The target is a toxin from Pseudomonadota.

Target sequence: MTGERLCILRLTSQAEADLEEIWLYGESEWSAAQADRYVDGLMAVLNLLCDMPGIARERMEFRPLVRIHPSGSHLIIYRMEEGGNLDVLRILGGCQNWRRLLEVLE

Starting nanobody (VHH) binder, numbered sequentially along the chain: QVQLQESGGGLVQAGGSLRLSCAASGSTSGIQFIGWYRQAPGKQRELVAVIYNGEPHYADSVKGRFTISRDNAKNTVYLQMDSLRPEDTAVYYCNAYSTLDGGRTYWGQGTQVTVSS

Computed backbone of the complex, before any changes:
Amino acid sequence: MTGERLCILRLTSQAEADLEEIWLYGESEWSAAQADRYVDGLMAVLNLLCDMPGIARERMEFRPLVRIHPSGSHLIIYRMEEGGNLDVLRILGGCQNWRRLLEVLE
Amino acid sequence: QVQLQESGGGLVQAGGSLRLSCAASGSTSGIQFIGWYRQAPGKQRELVAVIYNGEPHYADSVKGRFTISRDNAKNTVYLQMDSLRPEDTAVYYCNAYSTLDGGRTYWGQGTQVTVSS
Repeated sequence: MTGERLCILRLTSQAEADLEEIWLYGESEWSAAQADRYVDGLMAVLNLLCDMPGIARERMEFRPLVRIHPSGSHLIIYRMEEGGNLDVLRILGGCQNWRRLLEVLE
Repeated sequence: QVQLQESGGGLVQAGGSLRLSCAASGSTSGIQFIGWYRQAPGKQRELVAVIYNGEPHYADSVKGRFTISRDNAKNTVYLQMDSLRPEDTAVYYCNAYSTLDGGRTYWGQGTQVTVSS
């Protein structure tokens, strides 16, 4: 089914690097095919969040205000911009000190 | 592979109700999320309701009027639509994402819902 998307998904350079690191780790530990599947699954979740951003609530304790959503072994850190874009700020492992990492996003 | 078949669409007066069904068959154990999009003539497709990680989520335009549910024994997802309005008129599509076979999105053929004033 084709159609123009209402939401534009954008990744920061840090989020792009996060995805690359996730892919490289998956390829190293399992295979390229499995790494592709995992990253594709993350992208499918990102598109779902773009289509329905209210799945995760804004976290008011952070600046900038962000939403945090778990997917697989990772946390997707994102926000909604004016104009309907979804900005992916980071995709971090669940064991990382993500609270501290979020404090330096600016 | 997953096959999705919608049913339950039709013509209904404003204020009425319809229940849509999406029967899923094939390798359904890998479905990560499943739900309903709709597309009215001349408008962009929009996500209406989805079950993701066992939890229902809704677009603001239908919250409180529509209820999505899943019967795992029948591999069927339902969309109960109450208090229907003319602006709910659209083709409703069942949509699922499955992690099996390299991760794939599946779409049904669509079912027409027409709400008359």

All structures and effects described here are predictions from a structural model, plausible but not confirmed by measurement.

## Variant 1: p.Tyr97Glu

The swap p.Tyr97Glu places an acidic side chain in the binder's CDR3, where tyrosine rests against target Ala44. It is predicted to be severely damaging, and the starting design remains the incumbent. The model finds no reliable placement for the variant. Loss of the ring is a likely cause, possibly compounded by repulsion from nearby target Asp40.

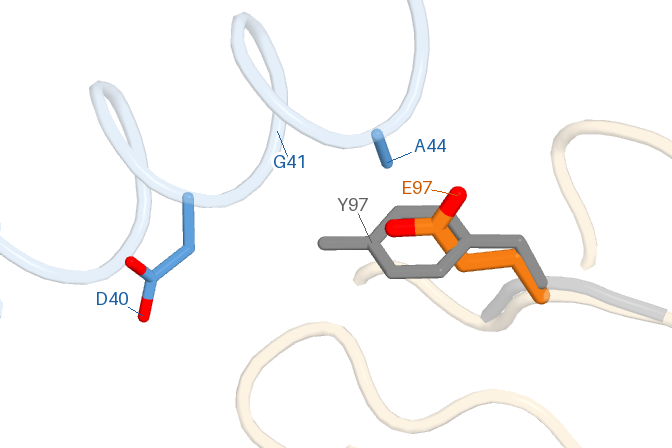
The p.Tyr97Glu variant is overlaid on the earlier pose, with the old side chain in gray, the new one in orange, and target Asp40, Gly41 and Ala44 in blue. The close-ups each come from a single predicted structure, whose polar contacts are dashed; a bond that most other predictions lack is treated as absent in the text.

## Variant 2: p.Tyr97Phe

At the same binder position, p.Tyr97Phe removes only the hydroxyl from the ring that meets target Ala44. Predicted affinity decreases, so tyrosine stays. Phe97 still lies against Ala44, and the contacts therefore do not explain the loss, although the comparison suggests that the hydroxyl contributes something.

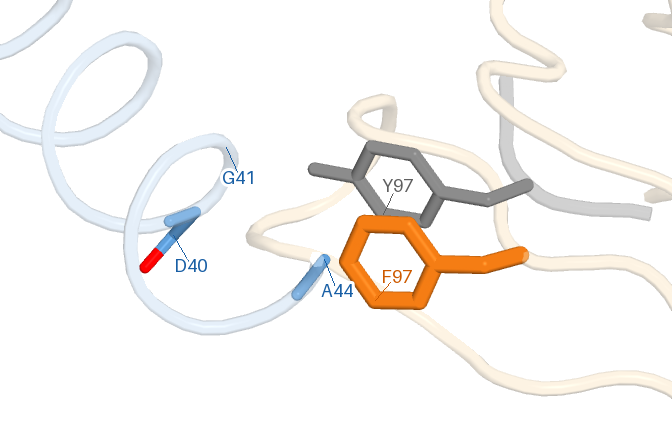
The p.Tyr97Phe swap is shown beside target Asp40, Gly41 and Ala44.

## Variant 3: p.Tyr52Ile

In CDR2, p.Tyr52Ile replaces a tyrosine that contacts target Val45, Leu48 and His69 and forms a hydrogen bond with that histidine. The swap is predicted to improve binding, and this variant becomes the incumbent.

Ile52 reaches the same target residues without the hydrogen bond, while binder Phe33 gains a contact with target Val45. A compact, branched hydrocarbon may fit this largely nonpolar patch better and let the neighboring ring settle onto the helix.

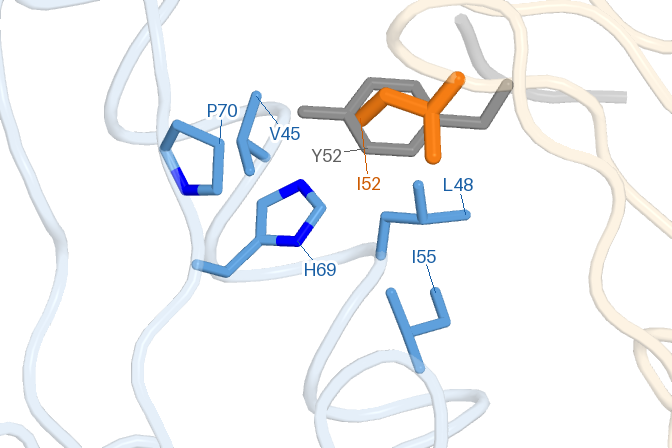
The p.Tyr52Ile swap appears with target Val45, Leu48, Ile55, His69 and Pro70.

## Variant 4: p.Phe33Met

The CDR1 swap p.Phe33Met exchanges the ring covering target Ala44, Val45 and Leu48 for a flexible thioether chain. This variant is far inferior by the score and is discarded. No dependable bound arrangement emerges. Since methionine is also nonpolar, the helix surface probably calls for the breadth and rigidity of the ring as well as its hydrophobicity.

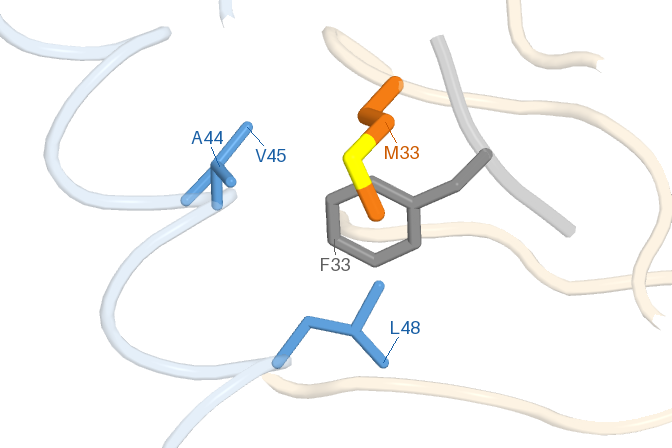
Target Ala44, Val45 and Leu48 are drawn around p.Phe33Met.

## Variant 5: p.Gln32Ala

Next door in CDR1, p.Gln32Ala shortens a glutamine that only grazes target Gly41, Val45 and Ser71. The swap is predicted to diminish binding sharply, leaving the incumbent in place. The variant's position on the target is uncertain. Such faint original contacts do not account for so large a loss, though alanine may be too small to cover this part of the interface.

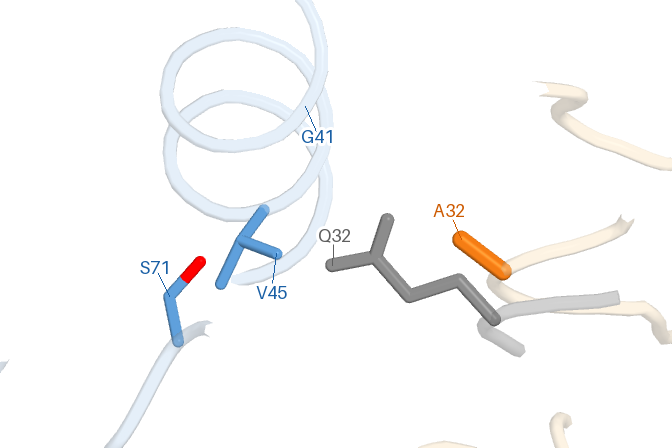
The p.Gln32Ala swap is shown near target Gly41, Val45 and Ser71.

## Variant 6: p.Ile52Ala

With p.Ile52Ala, the CDR2 side chain lying against target Val45, Leu48 and His69 is cut back to a methyl group. Predicted affinity decreases steeply, and Ile52 is retained. The model cannot dock the variant convincingly. Although isoleucine outperforms the larger tyrosine, this position apparently still needs enough bulk to span the gap between the target helix and His69.

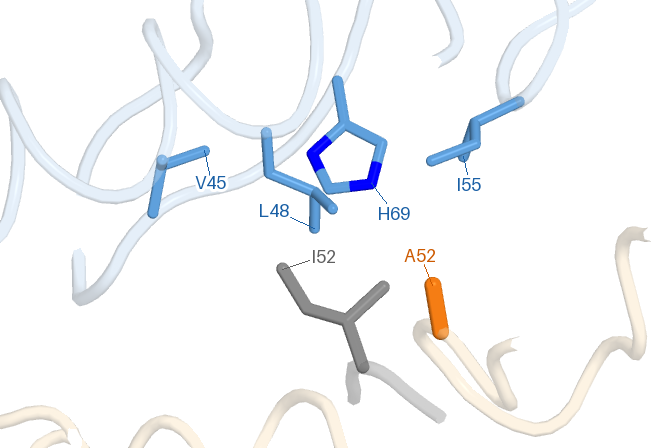
Target Val45, Leu48, Ile55 and His69 accompany p.Ile52Ala.

## Variant 7: p.Phe33Ile and p.Tyr97Asn

This variant combines p.Phe33Ile in CDR1 with p.Tyr97Asn in CDR3. In the incumbent, Phe33 covers target Ala44, Val45 and Leu48, and Tyr97 meets target Gly41 and Ala44. The pair is predicted to be highly damaging and is dropped. No trustworthy complex results. Removing both rings probably strips much of the packing from the helix, but this comparison cannot divide the loss between the swaps.

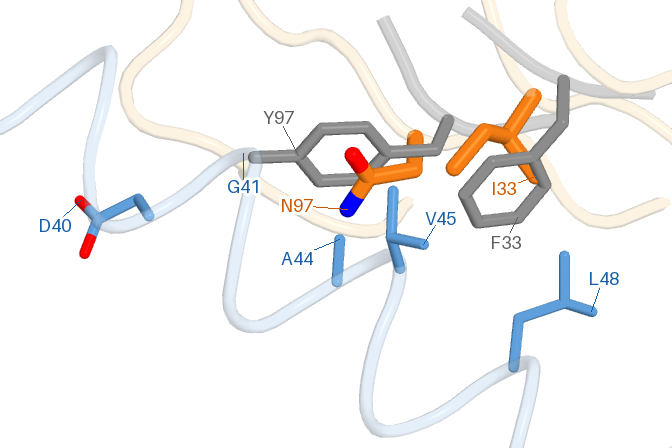
The swaps p.Phe33Ile and p.Tyr97Asn appear with target Asp40, Gly41, Ala44, Val45 and Leu48.

## Variant 8: p.His57Trp

The swap p.His57Trp enlarges a CDR2 residue that leans on target Ile55. It is predicted to impair binding greatly, so the incumbent stands. Because the binding mode is unresolved, no new contacts can be assigned. One possibility is that the indole is too bulky for the space that histidine occupies.

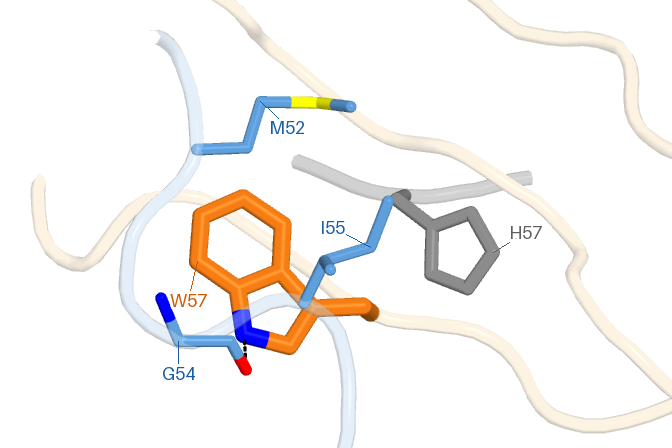
The p.His57Trp swap is drawn beside target Met52, Gly54 and Ile55.

## Variant 9: p.Tyr97Arg

In CDR3, p.Tyr97Arg substitutes a long, positively charged side chain for the ring over target Gly41 and Ala44. By the score, the result is markedly inferior, and Tyr97 stays. The variant has no well-defined bound orientation. With both glutamate and arginine faring badly, these small target residues seem to suit a flat, neutral partner better than a charge of either sign.

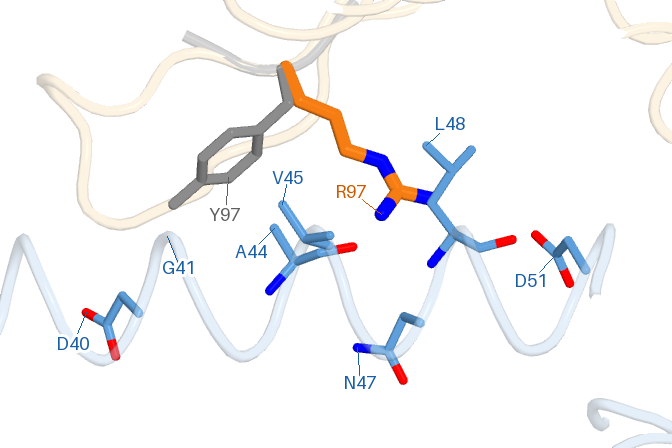
The p.Tyr97Arg variant is overlaid on the earlier pose, near target residues including Asp40, Gly41, Ala44 and Asp51.

## Variant 10: p.Tyr58Val

The CDR2 swap p.Tyr58Val replaces a tyrosine that makes only glancing contact with target Met52. It is predicted to be advantageous and joins Ile52 in the new incumbent. Val58 touches Met52 just as lightly, so the contacts leave the gain unexplained. An indirect effect on the shape of CDR2 is possible.

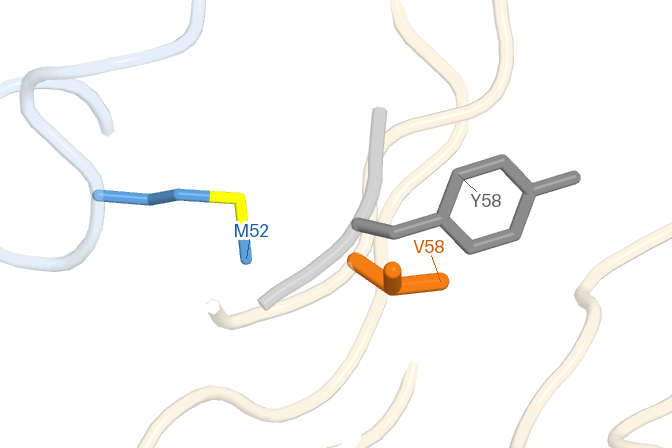
The p.Tyr58Val swap is shown with target Met52.

## Variant 11: p.Gln32Leu and p.Gly102Glu

Here p.Gln32Leu in CDR1 accompanies p.Gly102Glu in CDR3. In the incumbent, Gln32 has no persistent contact with the target, and Gly102 brushes target Arg37 and Asp40. Together the swaps are predicted to boost binding, and both are carried forward.

Leu32 now sits against target Gly41 and Val45, whereas Glu102 remains only loosely in touch with Arg37 and Asp40. Wider nonpolar coverage of the helix is a plausible reason for the gain, but neither swap is tested alone, so the credit belongs to the pair.

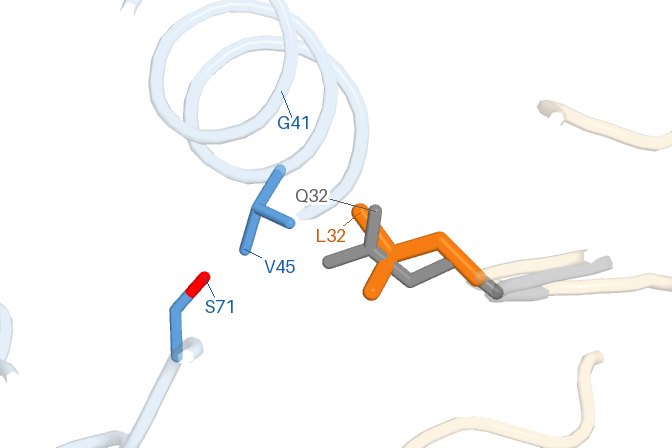
The p.Gln32Leu swap appears beside target Gly41, Val45 and Ser71.

## Variant 12: p.Tyr97Asn and p.Asp101Thr

Both p.Tyr97Asn and p.Asp101Thr fall in CDR3, where Tyr97 rests on target Gly41 and Ala44 and Asp101 makes no lasting target contact. Predicted affinity decreases, and neither swap is kept. Asn97 holds on to Ala44 but loses Gly41, while Thr101 does not engage the target steadily. Reduced coverage of the helix may be responsible, although this variant alone cannot separate the two effects.

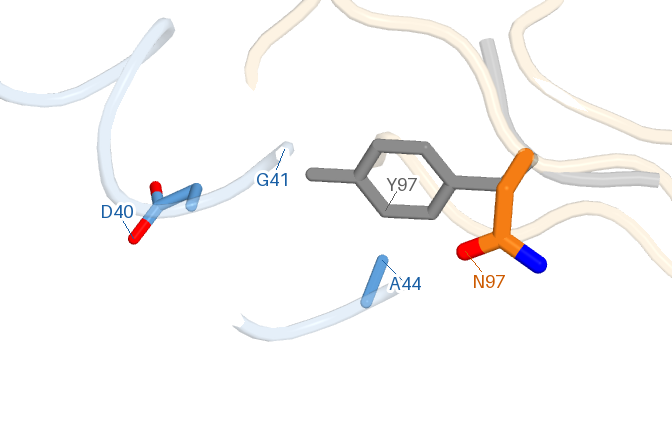
Target Asp40, Gly41 and Ala44 are drawn with p.Tyr97Asn.

## Variant 13: p.Leu100Met

The swap p.Leu100Met alters a CDR3 residue that has no consistent partner on the target. It is predicted to be tolerated, with essentially no change, and the incumbent keeps leucine. Met100 just reaches target Arg37, a contact probably too slight to matter.

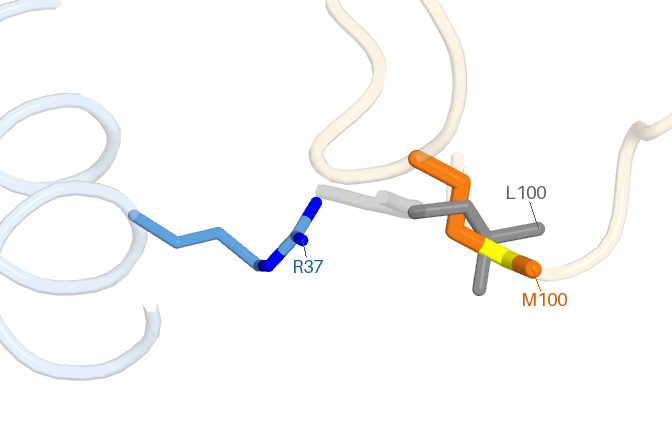
The p.Leu100Met swap is shown near target Arg37.

## Variant 14: p.Asn53Lys

In CDR2, p.Asn53Lys replaces an asparagine that forms a hydrogen bond with the backbone of target Pro70. The swap is predicted to impair binding and is not adopted. Lys53 lies against Pro70, but the hydrogen bond is gone. The short amide probably positions a donor near the backbone carbonyl in a way that the long, flexible lysine does not.

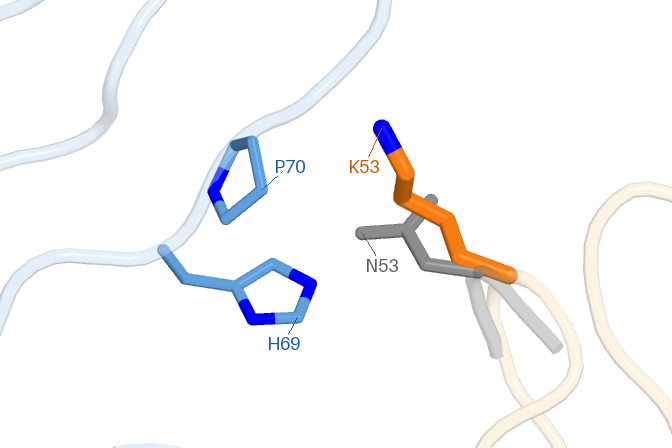
Target His69 and Pro70 appear alongside p.Asn53Lys.

## Variant 15: p.Leu32Ile

The swap p.Leu32Ile moves the branch point of the CDR1 side chain that contacts target Gly41 and Val45. Predicted affinity is about the same, and Leu32 remains. Ile32 touches those residues more lightly, suggesting that close packing is not essential here. Taken with the earlier alanine result, this hints that adequate size matters more than exact shape.

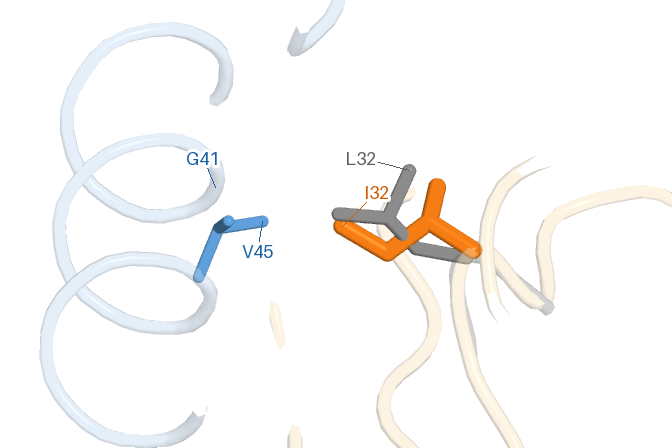
The p.Leu32Ile swap is drawn with target Gly41 and Val45.

## Variant 16: p.Asp101Thr

This variant carries p.Asp101Thr alone, at a CDR3 position without stable target contact. The swap is predicted to be neutral, and the incumbent is unchanged. Thr101 likewise finds no steady partner; elsewhere, binder Gln44 gains a contact with target Glu4 to no evident benefit. Because variant 12 derives from the same incumbent, its loss can now be attributed mainly to p.Tyr97Asn.

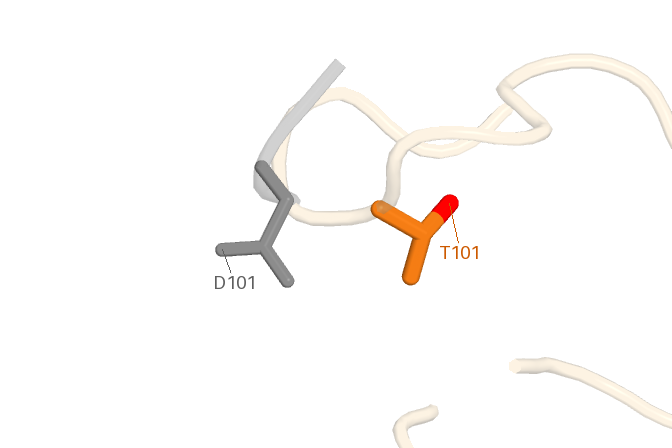
The p.Asp101Thr swap is shown with the old binder overlaid on the new pose and no target residue close enough to draw.

## Variant 17: p.Phe33Leu

In CDR1, p.Phe33Leu puts a branched aliphatic chain in place of the ring spanning target Ala44, Val45 and Leu48. The swap is predicted to diminish binding severely, so Phe33 is retained.

Leu33 keeps Ala44 and Leu48 but not Val45. Binder Leu32 and Ile52 also lose target Val45, and binder Asn53 loses its hydrogen bond to the backbone of target Pro70. The ring thus appears to seat both CDR1 and CDR2, consistent with the poor results of the variants carrying methionine or isoleucine here.

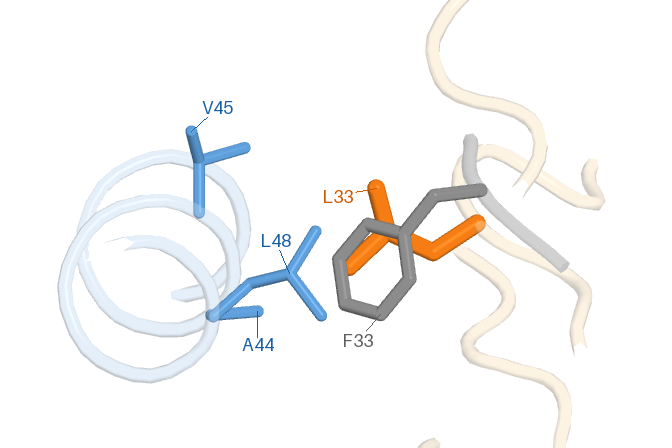
The p.Phe33Leu swap appears with target Ala44, Val45 and Leu48.

## The resulting design and the target's preferences

The best design overall is variant 11, which carries p.Gln32Leu, p.Tyr52Ile, p.Tyr58Val and p.Gly102Glu. It is far superior to the starting nanobody by the score, and its interface is modelled with confidence.

Final sequence: QVQLQESGGGLVQAGGSLRLSCAASGSTSGILFIGWYRQAPGKQRELVAVIINGEPHVADSVKGRFTISRDNAKNTVYLQMDSLRPEDTAVYYCNAYSTLDEGRTYWGQGTQVTVSS

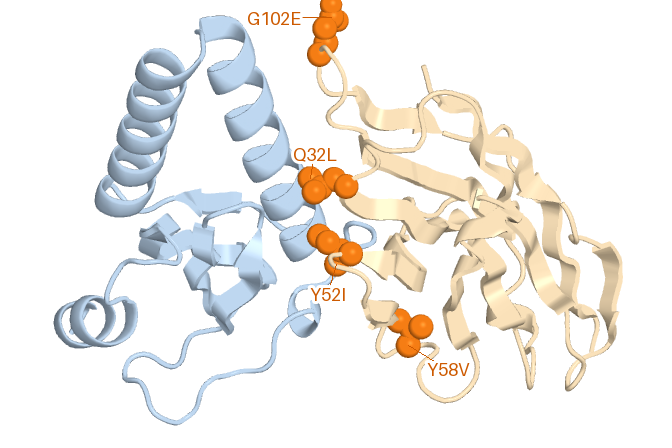
The whole final complex is shown with the target in pale blue, the binder in pale orange and the side chains that differ from the start as orange spheres.

The predictions favor a binder that covers the target's helical face at Gly41, Ala44, Val45 and Leu48 with well-fitted, largely nonpolar side chains. On the binder, this means phenylalanine at 33, tyrosine at 97, a medium-sized branched residue such as isoleucine at 52, and leucine or isoleucine at 32. Around this core, they favor Asn53 for its hydrogen bond to the backbone of target Pro70, and histidine over tryptophan at 57, against target Ile55.

Binder Tyr37, Leu47 and Val50 complete the modelled interface, with Tyr37 forming a hydrogen bond to target Asp51 and the other two meeting target Leu48, but none is varied. Binder Val58 is favored for reasons the contacts do not reveal, and Glu102 is supported only in combination with Leu32. Positions 100 and 101 accept the single swaps tried without gain.

The predictions argue against replacing the binder's rings at 33 and 97, removing the hydroxyl or adding a charge at 97, trimming 32 or 52 to alanine, and trading the hydrogen bond at 53 for a long, flexible side chain.